# Minibinder substitutions against an HNH nuclease domain-containing protein

The target was an HNH nuclease domain-containing protein.

Target sequence: MTVKIQRKIKWINDCNCEVDESLLTKASLWKSKKPMTSIKHIYKYGNYAAVTIDGVKTHVHRLLMEYEVLNDIPREFCIHHLDGNKMNDSIDNLAIMVAGAHNSHHMKGHVVTDKQAEMTVKANRQRKGIKIRRTVKIPLDELKKFLKDGKSINWISHHYECDWGTIKRRIIENPELLGEE

Starting minibinder: QLPFSKFSANDGPPSAKDYEELLRMERRVLAAMERAGASARNLRFARKGIEIVERRLARRREAEAEEAEENQ

Co-folded model of the target and the binder:
């Protein structure tokens, strides 16, 4: 089985948000476990911009930051819009912050947040997946050879003992691995 | 104590100074989490947030230095 990755999505921006569409495409392809359509909409969901990934409404700001860290971000953290404009999802405007820490910093608040193990994220009823992330050394030449030999992303992720999303991002970010240069 | 976004009212991208203020706040929060015995997972994510801002600050400082040279 030969790995292939769709690389283009036409975004129709129905909510006038500011976002790097190339980055949004990469993050969406990374997150999705299913084939995606070539035309997708960015729409308002609550007070934020959102897209639909595998049938689930996903806020753009959270999707972009999860792509940055290659993992689901725990509920103890929120994504802060640095300029206060909730429709500005440019990556430089987003920061991961501990929920509640920006109000009045107090030690007890952090302990309470750490003890909350609620995973009732309203927008993410989809699969839970990737909880373990390791620093993994992945030589690109070796990765290219495995792909050329027809190894799947799943096989390669087991070989390196890492999450398949780590492998998928390396392929998304390095098109030459599939001979697309 | 307030998020630095109120101090960036000029509608430009965050400045290096804005990132420096954010970094100071995130580092204080990380230190508080360490003192409070936060989980290893939560500490890891707090550190990742700091790493992201550190990279953005470095890029922003380079851009501001180039702008200063062009404007002299």
């Amino acid at each position: 089985m030969t790995v292939k990755i769709q690389r283009k999505i036409k975004w129709i921006n129905d909510c006038n948000c500011e976002v790097d569409e190339s980055l949004l495409t990469k993050a969406s392809l990374w997150k999705s476990k299913k084939p995606m359509t070539s035309i997708k909409h960015i729409y308002k969901y609550g007070n934020y911009a959102a897209v639909t990934i595998d049938g689930v409404k996903t806020h753009v700001h959270r999707l972009l930051m999860e792509y940055e860290v290659l993992n689901d971000i725990p509920r103890e953290f929120c994504i802060h819009h640095l300029d206060g404009n909730k429709m500005n999802d440019s990556i430089d405007n987003l920061a991961i912050m501990v929920a509640g820490a920006h109000n009045s910093h107090h030690m007890k608040g952090h302990v309470v947040t750490d003890k909350q193990a609620e995973m009732t994220v309203k927008a993410n009823r989809q699969r839970k997946g990737i909880k373990i992330r390791r620093t993994v050394k992945i030589p690109l030449d070796e990765l290219k050879k495995f792909l050329k030999d027809g190894k799947s992303i799943n096989w390669i992720s087991h070989h390196y003992e890492c999450d398949w999303g780590t492998i998928k991002r390396r392929i998304i970010e390095n098109p030459e691995l599939l001979g697309e240069e | 104590q307030l998020p630095f976004s109120k101090f960036s009212a000029n509608d430009g991208p965050p400045s290096a100074k804005d990132y420096e203020e954010l970094l100071r706040m995130e580092r204080r929060v990380l230190a508080a989490m360490e003192r409070a015995g936060a989980s290893a997972r939560n500490l890891r994510f707090a550190r990742k947030g700091i790493e992201i801002v550190e990279r953005r600050l470095a890029r922003r400082r380079e851009a501001e230095a180039e702008e200063a040279e062009e404007n002299q």

All structures here were computed, and every effect on binding is a prediction rather than a measurement.

## Arg56 to Glu

In the binder's second helix, Arg56 formed a salt bridge with target Asp92 and hydrogen bonds to the backbone of target Ile91 and Leu94. Changing it to Glu weakened predicted binding. The mutant could not be placed reliably, but a negative side chain would probably repel Asp92 and could not donate those hydrogen bonds.

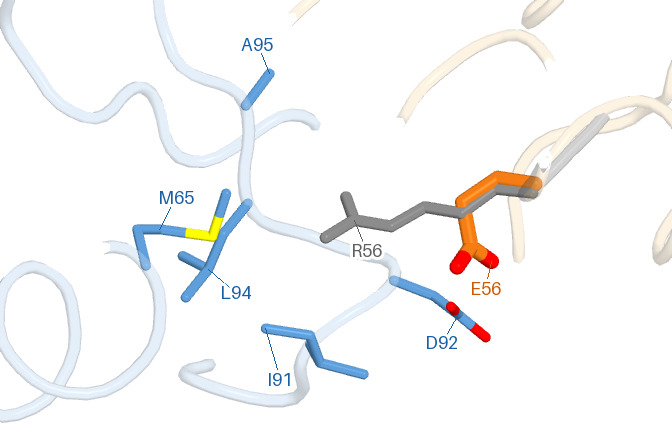
Arg56 (gray) to Glu (orange), overlaid on the earlier pose, with target residues including Ile91, Asp92 and Leu94 in blue. The close-ups each come from a single predicted structure, whose polar contacts are dashed; a bond that most other predictions lack is treated as absent in the text.

## Tyr19 to Ser

Tyr19, in the binder's first helix, rested against target Leu82 and hydrogen-bonded to the backbone of target Asp92. With Ser there, predicted affinity fell. No dependable pose emerged, though serine is likely too short to make either contact, despite keeping a hydroxyl.

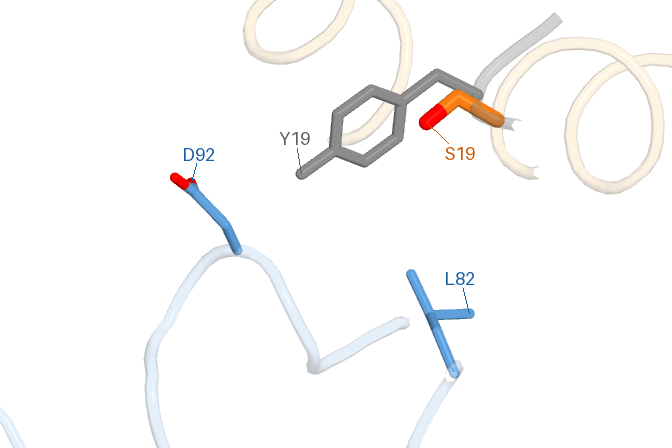
Tyr19 to Ser on the earlier pose, beside target Leu82 and Asp92.

## Ser39 to Asn

Binder Ser39, a loop residue without a consistent target contact, became Asn. Predicted binding was essentially unchanged, and Ser stayed. The mutant's placement was uncertain, but one small polar residue may serve as well as another here.

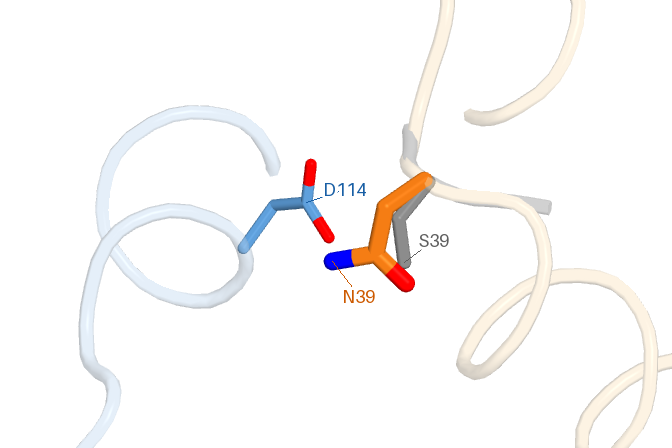
Ser39 to Asn on the earlier pose, with target Asp114.

## Arg56 to Leu

Leu was next to replace binder Arg56, the partner of target Ile91, Asp92 and Leu94. The mutant ranked worse and had no trustworthy pose. Since neutral and negative replacements both fell short, arginine's positive charge and hydrogen bonds probably mattered in their own right.

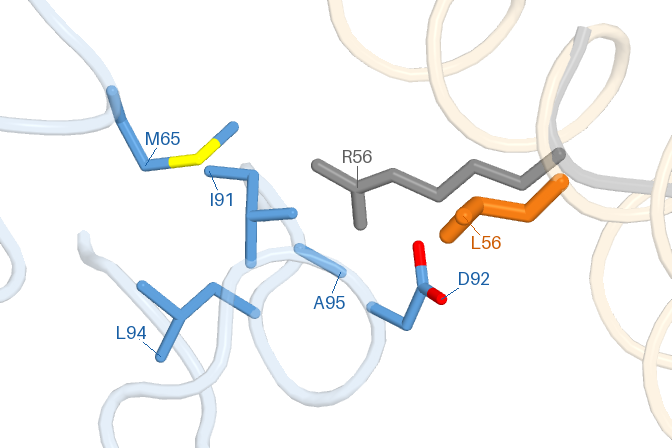
Arg56 to Leu on the earlier pose, near target Ile91, Asp92 and Leu94.

## Gly49 to Arg

Gly49, in the binder's second helix, only grazed target Ile96. Substituting Arg reduced predicted binding. The modelled complex was unreliable, so it is only an inference that the long, charged side chain lacked room.

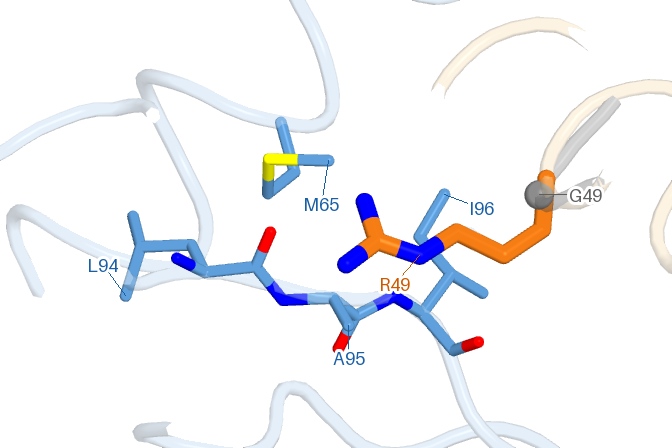
Gly49 to Arg on the earlier pose, with target Met65, Leu94, Ala95 and Ile96.

## Gly49 to Leu

The same binder glycine, at the edge of target Ile96, was changed to Leu. Predicted binding was weaker, and the pose was again uncertain. With both a charged and a hydrophobic residue disfavored, bulk was the likelier problem: glycine may let the helix lie close to the target.

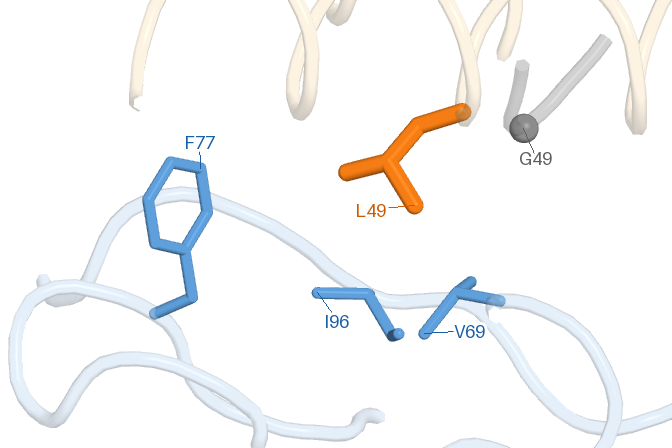
Gly49 to Leu, with target Val69, Phe77 and Ile96.

## Val29 to Glu

Val29, in the binder's first helix, sat against target Val98 and was replaced with Glu. Predicted affinity rose, and this mutant succeeded the start as the working design. The binder shifted so that Glu29 met target Ala101, while binder Phe7 reached target Leu82 and binder Phe45 reached target Asp72. Glu29 showed no salt bridge, so the benefit may have come from its longer reach and the new seating.

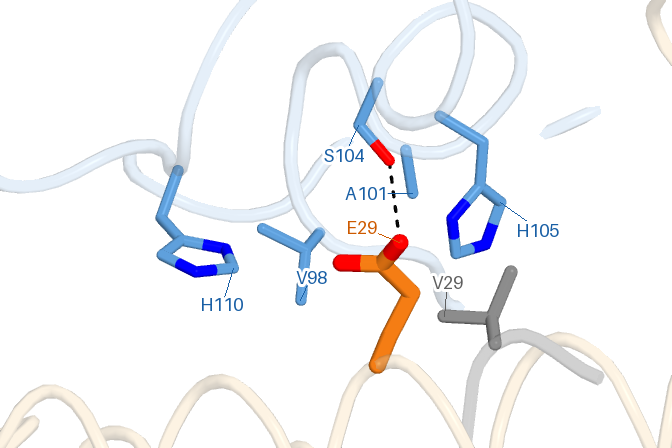
Val29 to Glu, among target Val98, Ala101, Ser104, His105 and His110.

## Lys48 to Met

Met replaced binder Lys48, which leaned on target Val69 from the second helix. The mutant ranked about level with the working design and was not kept. Although the pose moved, Met48 still touched Val69, suggesting that a long, flexible side chain sufficed with or without a charge.

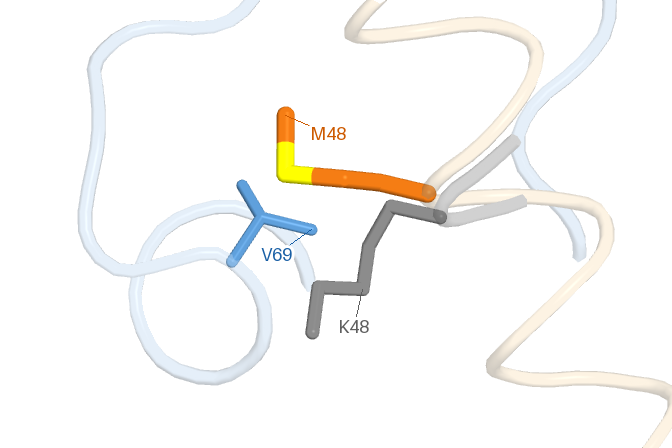
Lys48 to Met, beside target Val69.

## Arg41 to Lys

Near the start of the binder's second helix, Arg41 lay against target Pro74. Swapping it for Lys left predicted affinity about the same, so Arg remained. Lys41 kept the Pro74 contact, and a shift brought binder Pro14 against target Asp92. Either long, positive side chain seemed adequate.

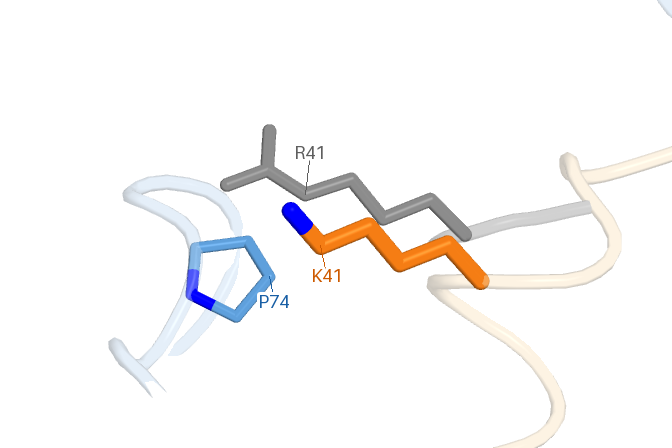
Arg41 to Lys, beside target Pro74.

## Phe45 to Glu

Phe45, in the binder's second helix, covered the target loop from Asn71 to Pro74, along with target Phe77. When it became Glu, predicted affinity fell sharply. No convincing pose was found. The substitution probably removed a broad packing surface and put a negative charge near target Asp72.

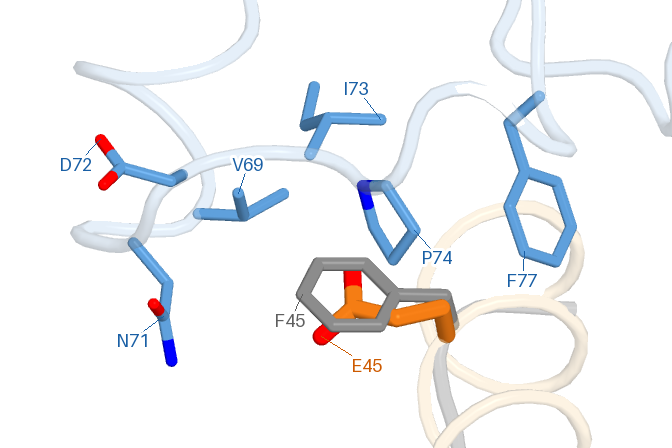
Phe45 to Glu on the earlier pose, facing target Val69, Asn71 through Pro74, and Phe77.

## Phe45 to Trp

Another substitution put Trp in place of binder Phe45, opposite the same target loop and Phe77. Predicted binding improved, and Trp45 joined Glu29 in the working design. The larger ring kept those contacts and added target Val69, plausibly covering the patch more fully. In the adjusted pose, binder Pro14 met target Asp92 and binder Arg41 formed a salt bridge with target Glu76.

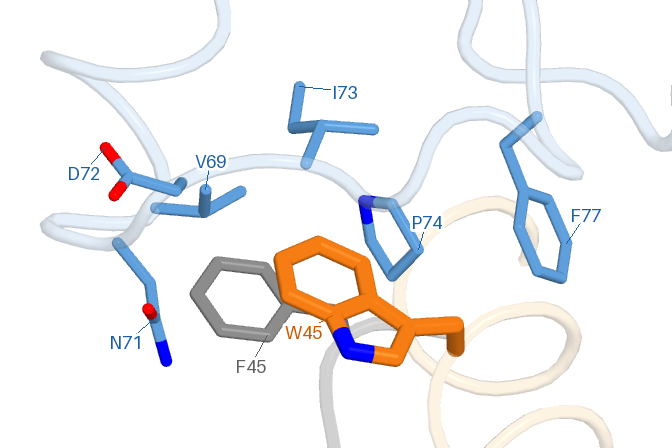
Phe45 to Trp, facing target Val69, Asn71 through Pro74, and Phe77.

## Arg41 to Pro

Binder Arg41, now touching target Pro74 and paired with target Glu76, was changed to Pro. The mutant ranked far worse, and its placement was unresolved. Proline lacks the reach and charge shared by Arg and Lys, and its rigid ring may also have disturbed the local backbone.

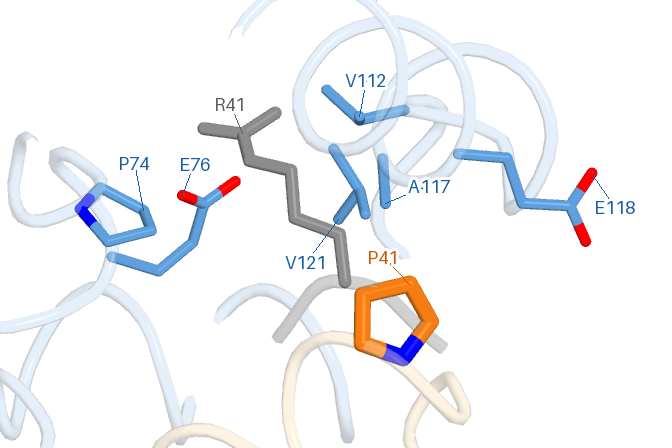
Arg41 to Pro, with target residues including Pro74 and Glu76.

## Glu29 to Pro

In the working design, Glu29 contacted target Val98 and Ala101. Predicted binding was much weaker with Pro at this position. There was no reliable complex to inspect, but proline cannot donate a backbone hydrogen bond and likely distorted the first helix.

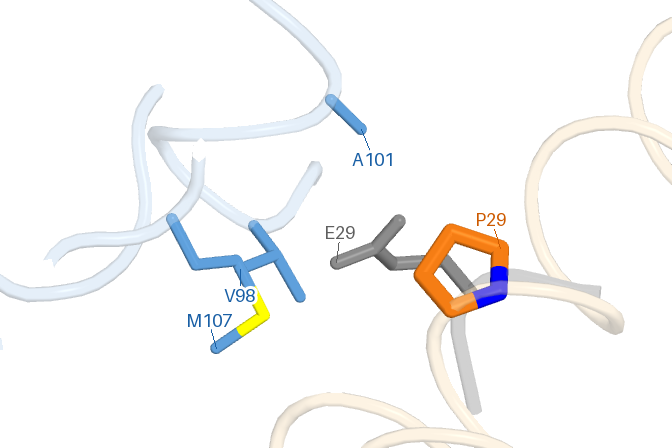
Glu29 to Pro on the earlier pose, near target Val98, Ala101 and Met107.

## Pro14 to Lys

Lys replaced Pro14, a binder loop residue resting on target Asp92. Predicted affinity decreased steeply. Lys14 lay against target Leu82 and Asp83 instead, and as the pose moved, binder Glu29 lost target Ala101. Proline's rigidity may have held this loop in a useful shape.

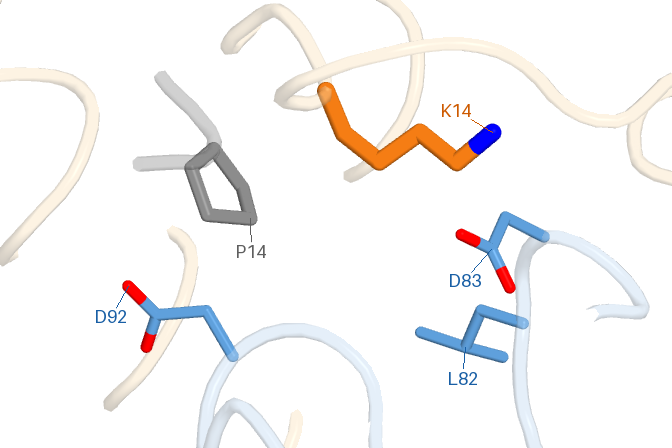
Pro14 to Lys, with target Leu82, Asp83 and Asp92.

## Ala40 to Met

Ala40, at the start of the binder's second helix, had no lasting contact with the target. Changing it to Met reduced predicted binding. Met40 found no steady partner either, but the binder shifted and its Arg41 lost the salt bridge to target Glu76, which suggests an indirect effect.

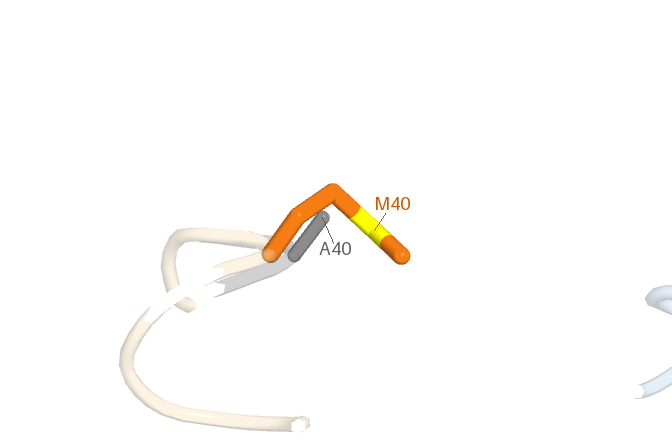
Ala40 to Met, with the old binder laid onto the new pose and no target residue close enough to draw.

## Glu26 to Leu

From the binder's first helix, Glu26 only brushed target Ala95, Ile96 and Met97. With Leu in its place, predicted binding was stronger, and the substitution entered the working design. The pose adjusted and Leu26 settled against Met97. A hydrophobic side chain probably suited this nonpolar stretch of strand better than a carboxylate did.

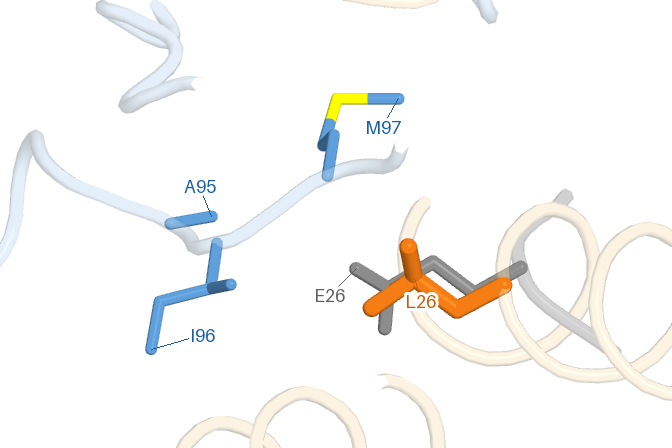
Glu26 to Leu, beside target Ala95, Ile96 and Met97.

## Glu29 to Val

Binder Glu29, now resting on target Val98, was returned to the original Val. Predicted affinity decreased, so Glu stayed. Val29 made only glancing contact with target Val98, Ala101 and Val112. In the shifted pose, target Val69 gained binder Lys48 but lost binder Ile52, while binder Phe7 and Met33 parted from target Leu82 and Val98, respectively. Position 29 again appeared to influence how the whole binder sat.

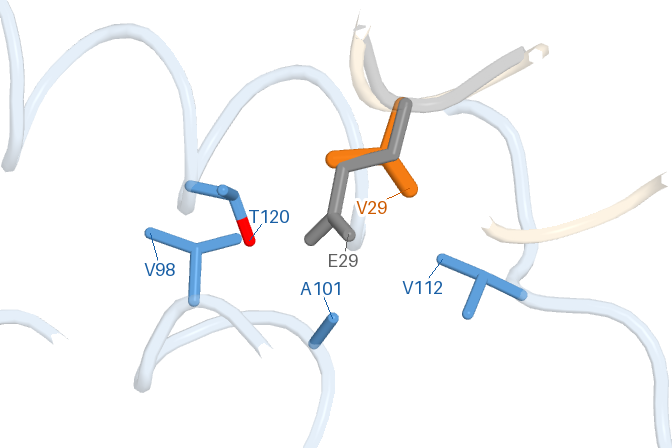
Glu29 to Val, with the old binder laid onto the new pose, near target Val98, Ala101 and Val112.

## Leu26, Glu29 and Trp45 together

The best design overall carried Glu26 to Leu, Val29 to Glu and Phe45 to Trp. It ranked far better than the start, and its interface was modelled with confidence.

Final sequence: QLPFSKFSANDGPPSAKDYEELLRMLRRELAAMERAGASARNLRWARKGIEIVERRLARRREAEAEEAEENQ

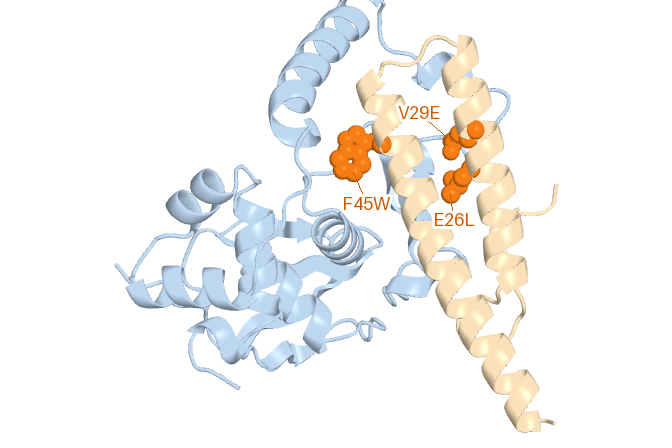
The final complex, with the target pale blue, the binder pale orange and the substituted side chains as orange spheres.

## What this target wants from a binder

On the binder's second helix, the predictions favored a large aromatic at position 45, with Trp spanning target Val69, Phe77 and the loop between them. They also favored Arg56, which in the final model hydrogen-bonded to the backbone of target Ile91 and Leu94 and joined binder Arg55 in pairing with target Glu68.

On the first helix, the preferred residues were a hydrophobic Leu26 against target Met97, Glu29 beside target Val98, and Tyr19 reaching both target Leu82 and the backbone of target Asp92. Elsewhere in the binder, Pro was favored over Lys at loop position 14, while position 41 accepted Arg or Lys and position 48 accepted Lys or Met.

The predictions argued against bulk at binder Gly49, proline at helical positions 29 and 41, acidic residues at 45 and 56, and giving up the hydrogen-bonding reach of Tyr19 or Arg56. Even Met at position 40, with no steady target contact, lowered predicted affinity, so a substitution's effect on the whole pose deserves as much attention as its own contacts.